# Designing a minibinder for RsfS

The target is the ribosomal silencing factor RsfS from Spirochaetota.

Target sequence: MILTGGIVKTEIHEQARGCAKALSDGKGLEISIIDLTELGSWTDFFVVAGATSITHMRGLLRNLEEHAHLQGIAALRRPQLQEDDEWCLVDYGDFVVHIMSQGARQFYDLESLWHEGQIERLAE

Starting binder: SEEEEEAAEEEGLSAEELAERLQEAARALYDEPSEANRRRVRRLFIRVLEKLGYSEEAIERVRPRLKKPDEAASLMRGMPKNELLTFIRIVADN

Backbone model:
Amino acid sequence: MILTGGIVKTEIHEQARGCAKALSDGKGLEISIIDLTELGSWTDFFVVAGATSITHMRGLLRNLEEHAHLQGIAALRRPQLQEDDEWCLVDYGDFVVHIMSQGARQFYDLESLWHEGQIERLAE
Amino acid sequence: SEEEEEAAEEEGLSAEELAERLQEAARALYDEPSEANRRRVRRLFIRVLEKLGYSEEAIERVRPRLKKPDEAASLMRGMPKNELLTFIRIVADN
């Protein structure tokens, strides 16, 4: 018997939305959720948020980690953020969070790569 | 050396074959962060760009972004091959 991916997708989607909300509470910029489930990708969702400075990135990461801890969501490895980093990637397995400087976000252009996926933007 | 032998083998590979090698290197870097693994990812990324016909000027714009390739490698490790080549083109064109 195969339990439906819709039930698992809904739970994972809500986890991604919760993380997106935590980033929004920290004033993350232009927060998007990219749905990769119909594309056969290696993870189900990307959450993407812009940051204005390394200090802002650290604050966003802290908000994210506290939210994930309270929800019992564990990263597959401990995220590390160095002073000159422009991209902080936190891999939760079923979804991945990207906190990026505006320059890195424009350069890698993750939303453009998966045009066939669904992009959900958080309301400001 | 192992790096010299690997580089010689790479000269005869197509962009698609180099992309497969790049994905393997990206997986290795994801599993074990090390400078050796970072160098391999950087080298293979550059070789794909060369095989795709990008100028040295375009490659030099990309090179600073490959100084810490760890996040890009995490992303690349699981991409379907056609998506990987598209990603590389987006990076080189931006």
């Amino acid at each position: 018997m195969i339990l439906t991916g819709g039930i698992v997708k809904t739970e994972i989607h809500e986890q991604a939305r919760g993380c997106a909300k935590a980033l929004s509470d920290g004033k993350g910029l232009e927060i998007s959720i990219i749905d990769l489930t119909e594309l056969g990708s290696w993870t189900d969702f990307f959450v993407v948020a812009g940051a204005t400075s390394i200090t802002h990135m650290r604050g966003l990461l802290r908000n994210l980690e506290e939210h994930a801890h309270l929800q019992g969501i564990a990263a597959l490895r401990r995220p590390q953020l160095q002073e000159d980093d422009e991209w902080c990637l936190v891999d939760y397995g079923d979804f991945v969070v990207h906190i990026m400087s505006q320059g890195a976000r424009q350069f890698y252009d993750l939303e453009s790569l998966w045009h066939e996926g669904q992009i959900e933007r958080l309301a400001e | 050396s192992e790096e010299e032998e690997e580089a010689a083998e790479e000269e005869g590979l197509s962009a698609e074959e180099l992309a497969e090698r790049l994905q393997e290197a990206a997986r290795a870097l994801y599993d074990e962060p090390s400078e050796a693994n970072r160098r391999r990812v950087r080298r293979l990324f550059i070789r794909v760009l060369e095989k795709l016909g990008y100028s040295e000027e375009a490659i030099e714009r990309v090179r600073p972004r490959l100084k810490k390739p760890d996040e890009a490698a995490s992303l690349m490790r699981g991409m379907p091959k056609n998506e990987l080549l598209t990603f590389i083109r987006i990076v080189a064109d931006n």

All structures and binding effects described here are predictions, not measurements.

## Helix 5 and its neighbours

What does L75W, in binder helix 5, do to binding?

Prediction: The variant is expected to bind far more weakly than the starting design. Binder L75 rests against target F46 and W87, whereas with tryptophan no reliable bound arrangement emerges. The large indole probably cannot fit where leucine does.

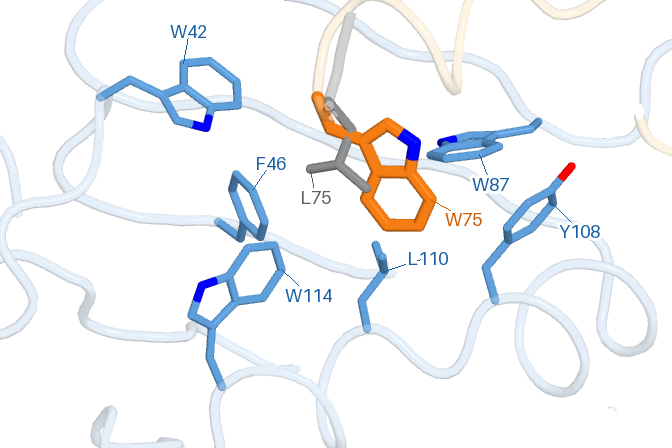
L75W overlaid on the earlier pose, with the old side chain gray, the new one orange, and target residues, including F46 and W87, blue. Here and below, any dashes link polar atoms that lie close in one sampled model; the description keeps to bonds found in a majority of the models.

How does A58V, in binder helix 4, fare?

Prediction: The predicted effect is positive, and A58V is carried forward. Neither residue makes lasting contact with the target, so the contacts do not explain the gain.

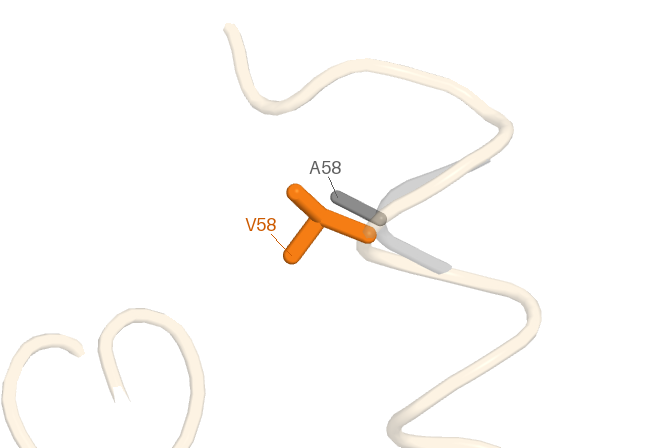
A58V, with no target residue near enough to draw.

What happens when the binder takes Y30A, E83K and N94Q together?

Prediction: Modelled binding is greatly reduced relative to the best design so far. In helix 2, binder Y30 lies against target R77, hydrogen-bonds to it through the backbone, and also bonds to target D91. Alanine only grazes that arginine. Binder Q94 still touches target F107 but loses asparagine's bonds to the backbone of Q106 and F107.

The binder's own R77 also leaves target W42 and approaches the like-charged target R77. Binder K83 gains contacts with target L113, W114 and E116, apparently too little to compensate, although no change can be blamed alone.

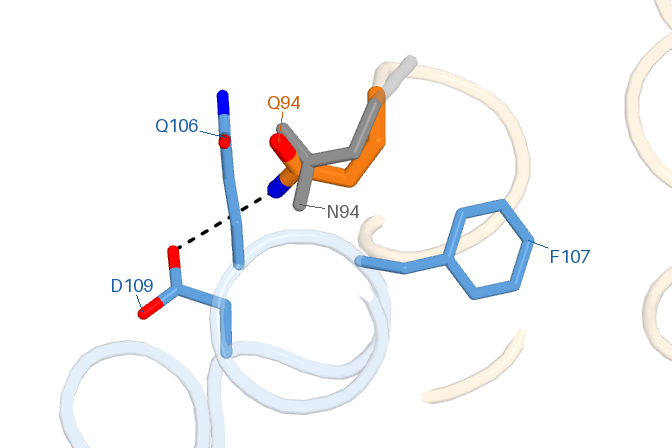
N94Q beside target Q106, F107 and D109.

What follows from R61F, E71Q and E83A, in binder helices 4, 5 and 6?

Prediction: The computed effect is strongly negative. Binder F61 gains contact with target F107, Q71 adds a hydrogen bond to the backbone of target W87, and position 83 remains marginal. However, binder R65 loses its salt bridge to target E86, and binder L75 loses target H98. New contacts may not repay disturbances elsewhere.

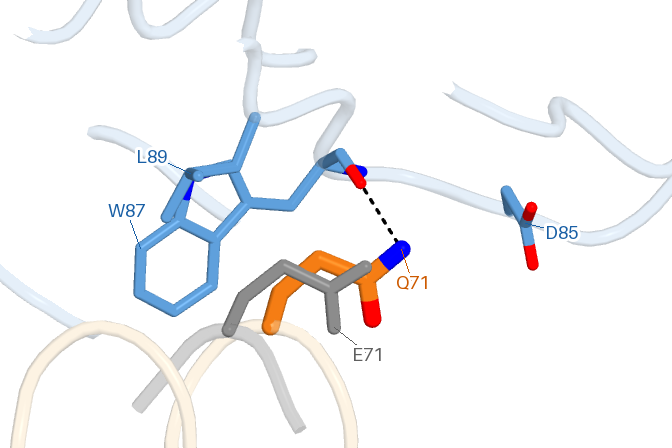
E71Q with target D85, W87 and L89.

How does the binder respond to R61M, A72M and L75D?

Prediction: Binding is predicted to be far weaker. The binder cannot be placed with confidence, whereas previously its A72 touched target W87 and its L75 nestled among target F46, W87, H98 and L110. Burying a charged aspartate in this largely hydrophobic pocket is a plausible cause, though the methionines may contribute.

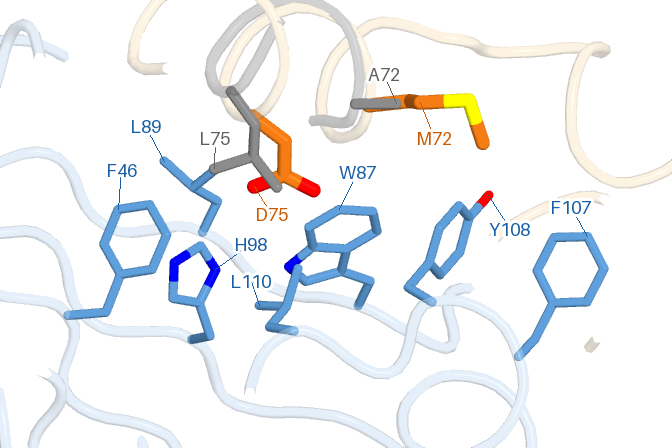
L75D and A72M overlaid on the earlier pose, near target F46, W87, H98 and L110.

What is the effect of D31E, S74A and P80S in the binder?

Prediction: Computed binding is improved, and this variant becomes the best design so far. Binder position 74 trades a backbone hydrogen bond to target W42 for packing against target L89. Position 31 still just brushes target R77, and loop position 80 gives up a faint contact with target L39. Meanwhile, binder L75 reaches target L89 and binder M79 reaches target L113. Closer hydrophobic packing may explain the gain, but the credit belongs to the set.

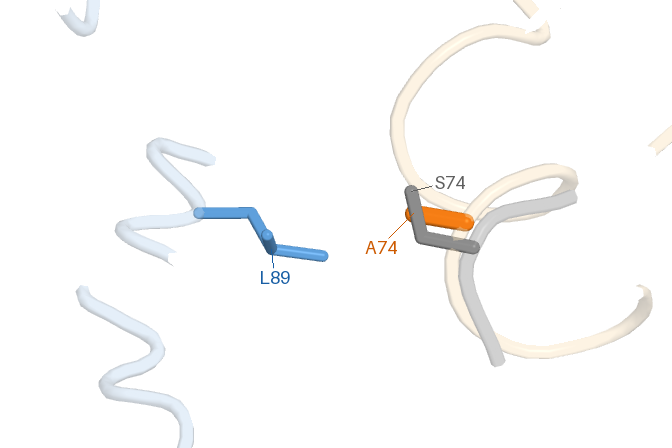
S74A next to target L89.

What does a proline in binder helix 5, E71P, do?

Prediction: Modelled binding is about unchanged, and E71 stays. Glutamate lies against target W87 and L89, while proline keeps only W87. Proline often disrupts helices, but this site seems to tolerate it and not to need a charge.

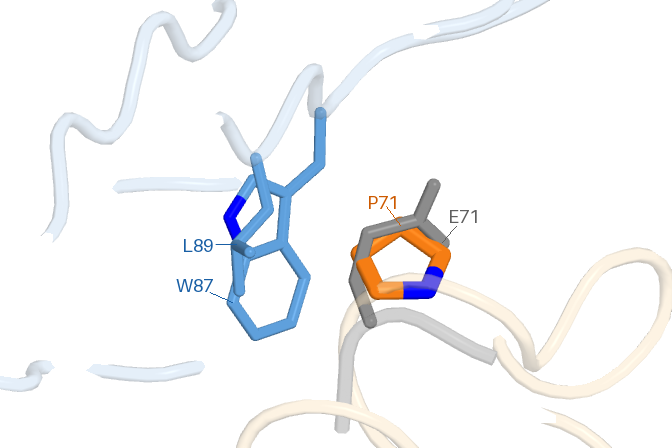
E71P beside target W87 and L89.

## Helix 6 and the hydrophobic pocket

What comes of combining Y30L, A74M and E83F in the binder?

Prediction: This variant is predicted to bind much more weakly. No dependable complex emerges, so its contacts cannot be read. The changes remove the tyrosine that bonds to target D91, enlarge the small residue facing target L89, and replace a glutamate that now hydrogen-bonds to target W114. Lost polar bonds and crowding are both possible causes.

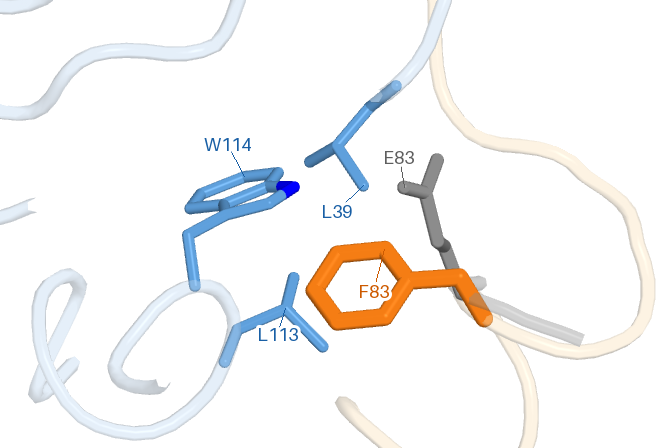
E83F overlaid on the earlier pose, near target L39, L113 and W114.

How does I90Q, in binder helix 6, affect binding?

Prediction: The expected effect is roughly neutral, and I90 is retained. Isoleucine leans on target S112 and L113, whereas glutamine hydrogen-bonds to the backbone of target Y108 and D109. Binder R65 also loses its backbone bond to Y108. The gains and losses may simply cancel.

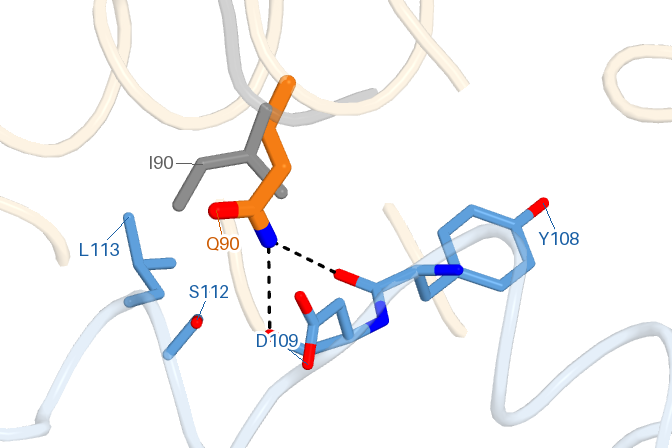
I90Q among target Y108, D109, S112 and L113.

What if the binder carries A72R, L75N and V91L?

Prediction: The predicted effect is strongly negative. Beforehand, binder A72 touches target W87, L75 fills the pocket beside it, and V91 meets target F107 and Y108. Afterwards, the binder's placement is uncertain. Polar asparagine probably suits the pocket poorly, but the larger residues at 72 and 91 could also interfere.

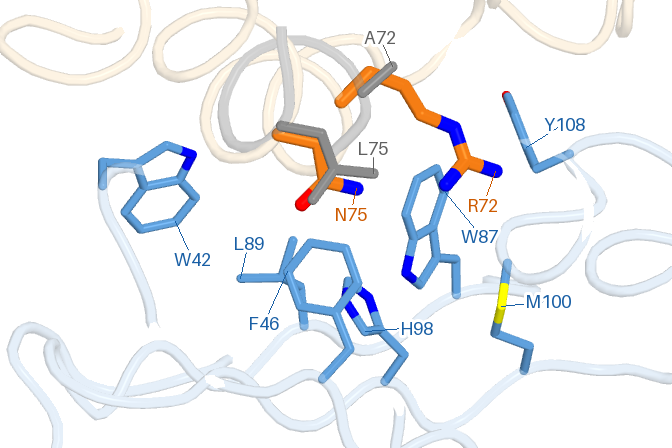
L75N and A72R overlaid on the earlier pose, near target F46, W87, L89 and H98.

Where do the binder changes R77S, E83Q and T86A lead?

Prediction: Modelled binding is reduced. Binder R77 lies against target W42 and forms a salt bridge with target D91, and serine does neither. Binder Q83 touches target W114 without the earlier hydrogen bond, and A86 scarcely reaches target L113, where threonine packed. Binder L75 and M79 lose contacts too, so the cost may be spread across several sites.

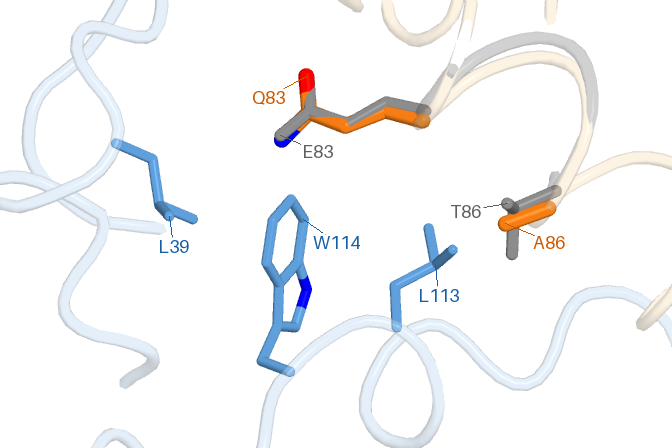
E83Q and T86A with target L39, L113 and W114.

How do E71N, L75I and F87Y in the binder compare with the best design so far?

Prediction: Computed binding is essentially unchanged, and the changes are not kept. Binder I75 holds on to target F46, W87 and H98, though not L89 or L110. Binder N71 and Y87 preserve the packing at their positions and add hydrogen bonds to the backbones of target W87 and Y108, respectively, while binder A72 and A74 lose their packing. The pocket seems to accept a hydrophobic residue of leucine's size, although the new bonds could mask a cost.

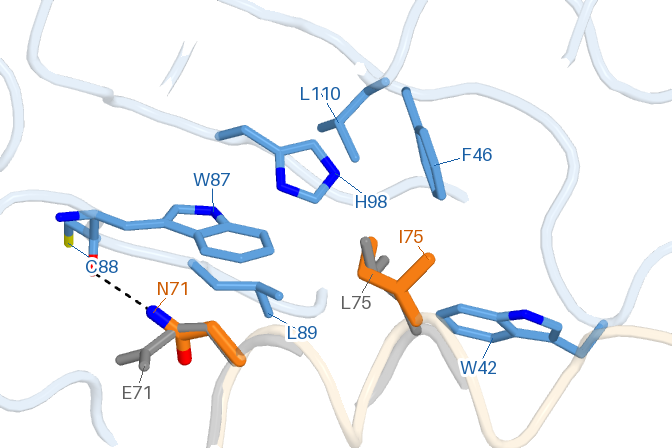
L75I and E71N with target F46, W87, L89 and H98.

## Around target D91, and binder helix 3

What does R77W, in binder helix 5, do alone?

Prediction: The variant is expected to bind more weakly. Tryptophan keeps the contact with target W42 but cannot form arginine's salt bridge to target D91. Binder Y30 gains packing, while binder A74 and L75 lose some. Together with the variant containing R77S, this suggests that the positive charge matters.

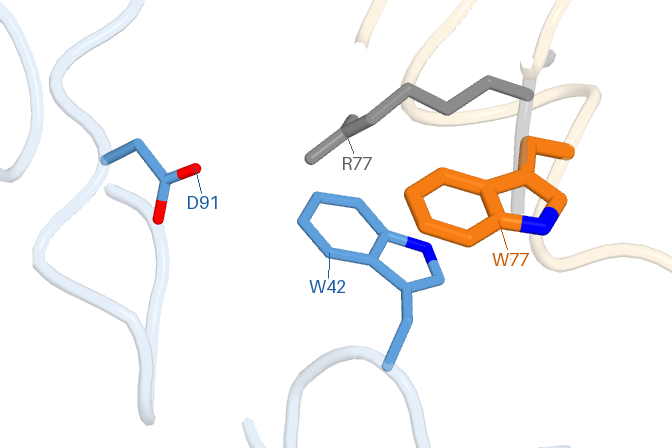
R77W beside target W42 and D91.

What about a charge reversal in binder helix 3, K51E?

Prediction: Modelled binding stays about the same, and K51 remains. Neither side chain steadily engages the target, which probably explains the indifference.

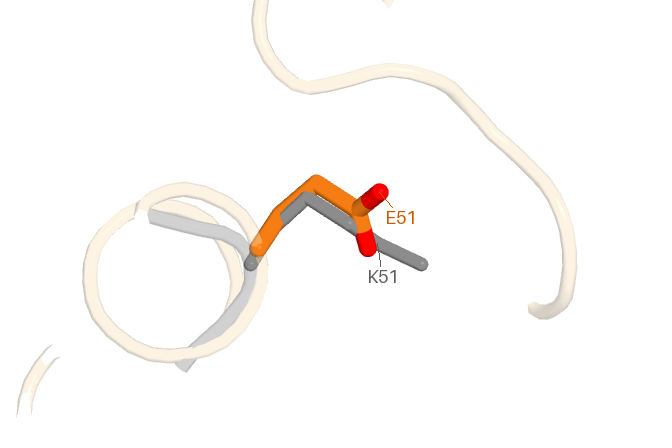
K51E, with no target residue close enough to show.

How does Y30Q, in binder helix 2, fare?

Prediction: Computed binding is sharply reduced. Glutamine keeps the backbone hydrogen bond to target R77 and adds another bond to it, but loses tyrosine's packing on that arginine and its bond to target D91. Binder L75 also slips from target L110. This lone change suggests that the site needs what tyrosine combines: a flat ring to lie against arginine and a hydroxyl to reach aspartate.

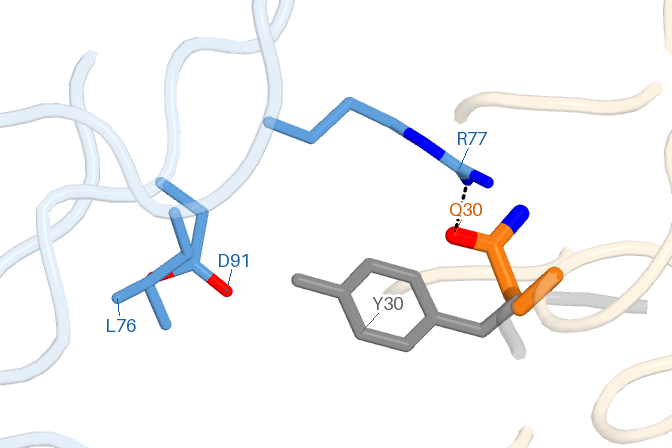
Y30Q with target L76, R77 and D91.

What does E50R, in binder helix 3, do to binding?

Prediction: The expected effect is about neutral, and E50 stays. Neither residue holds a contact with the target. Binder R65 gains a hydrogen bond to the backbone of target G103, with no evident benefit.

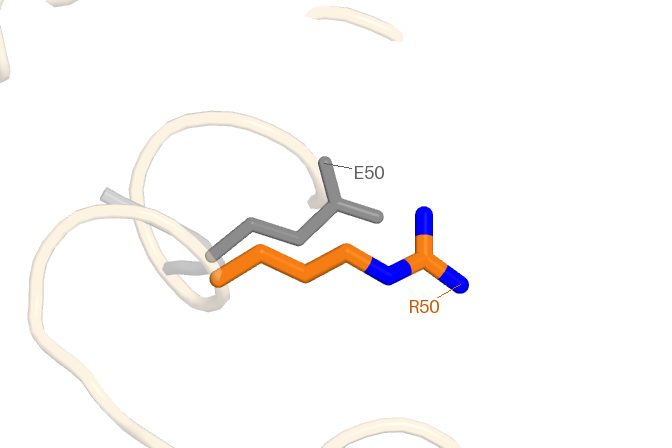
E50R, with no target residue within drawing range.

## The whole interface

The best design overall carries D31E, A58V, S74A and P80S. It is predicted to bind far more tightly than the starting design, and its interface is modelled with confidence.

Final binder: SEEEEEAAEEEGLSAEELAERLQEAARALYEEPSEANRRRVRRLFIRVLEKLGYSEEVIERVRPRLKKPDEAAALMRGMSKNELLTFIRIVADN

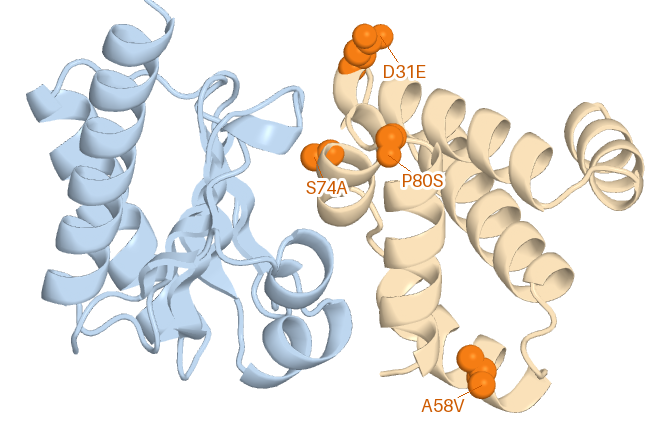
The final complex, with the target pale blue, the binder pale orange, and side chains that differ from the start as orange spheres.

The predictions favor a medium-sized hydrophobic side chain at binder position 75, in the pocket of target F46, W87, L89, H98 and L110, with small alanines nearby at 72 and 74. They also favor tyrosine at binder position 30, against target R77 and D91, and arginine at binder position 77, against target W42 and D91.

Around these, binder M79, T86, F87 and V91 cover the hydrophobic surface of target F107, Y108, L113 and W114, while binder R65 and K68 pair with target E86 and D85, though no variant isolates their contributions. Binder positions 50, 51, 71 and 90 appear more forgiving. The predictions argue against a bulky, polar or charged residue at binder position 75, against replacing Y30, and against removing the binder's positive charge at 77.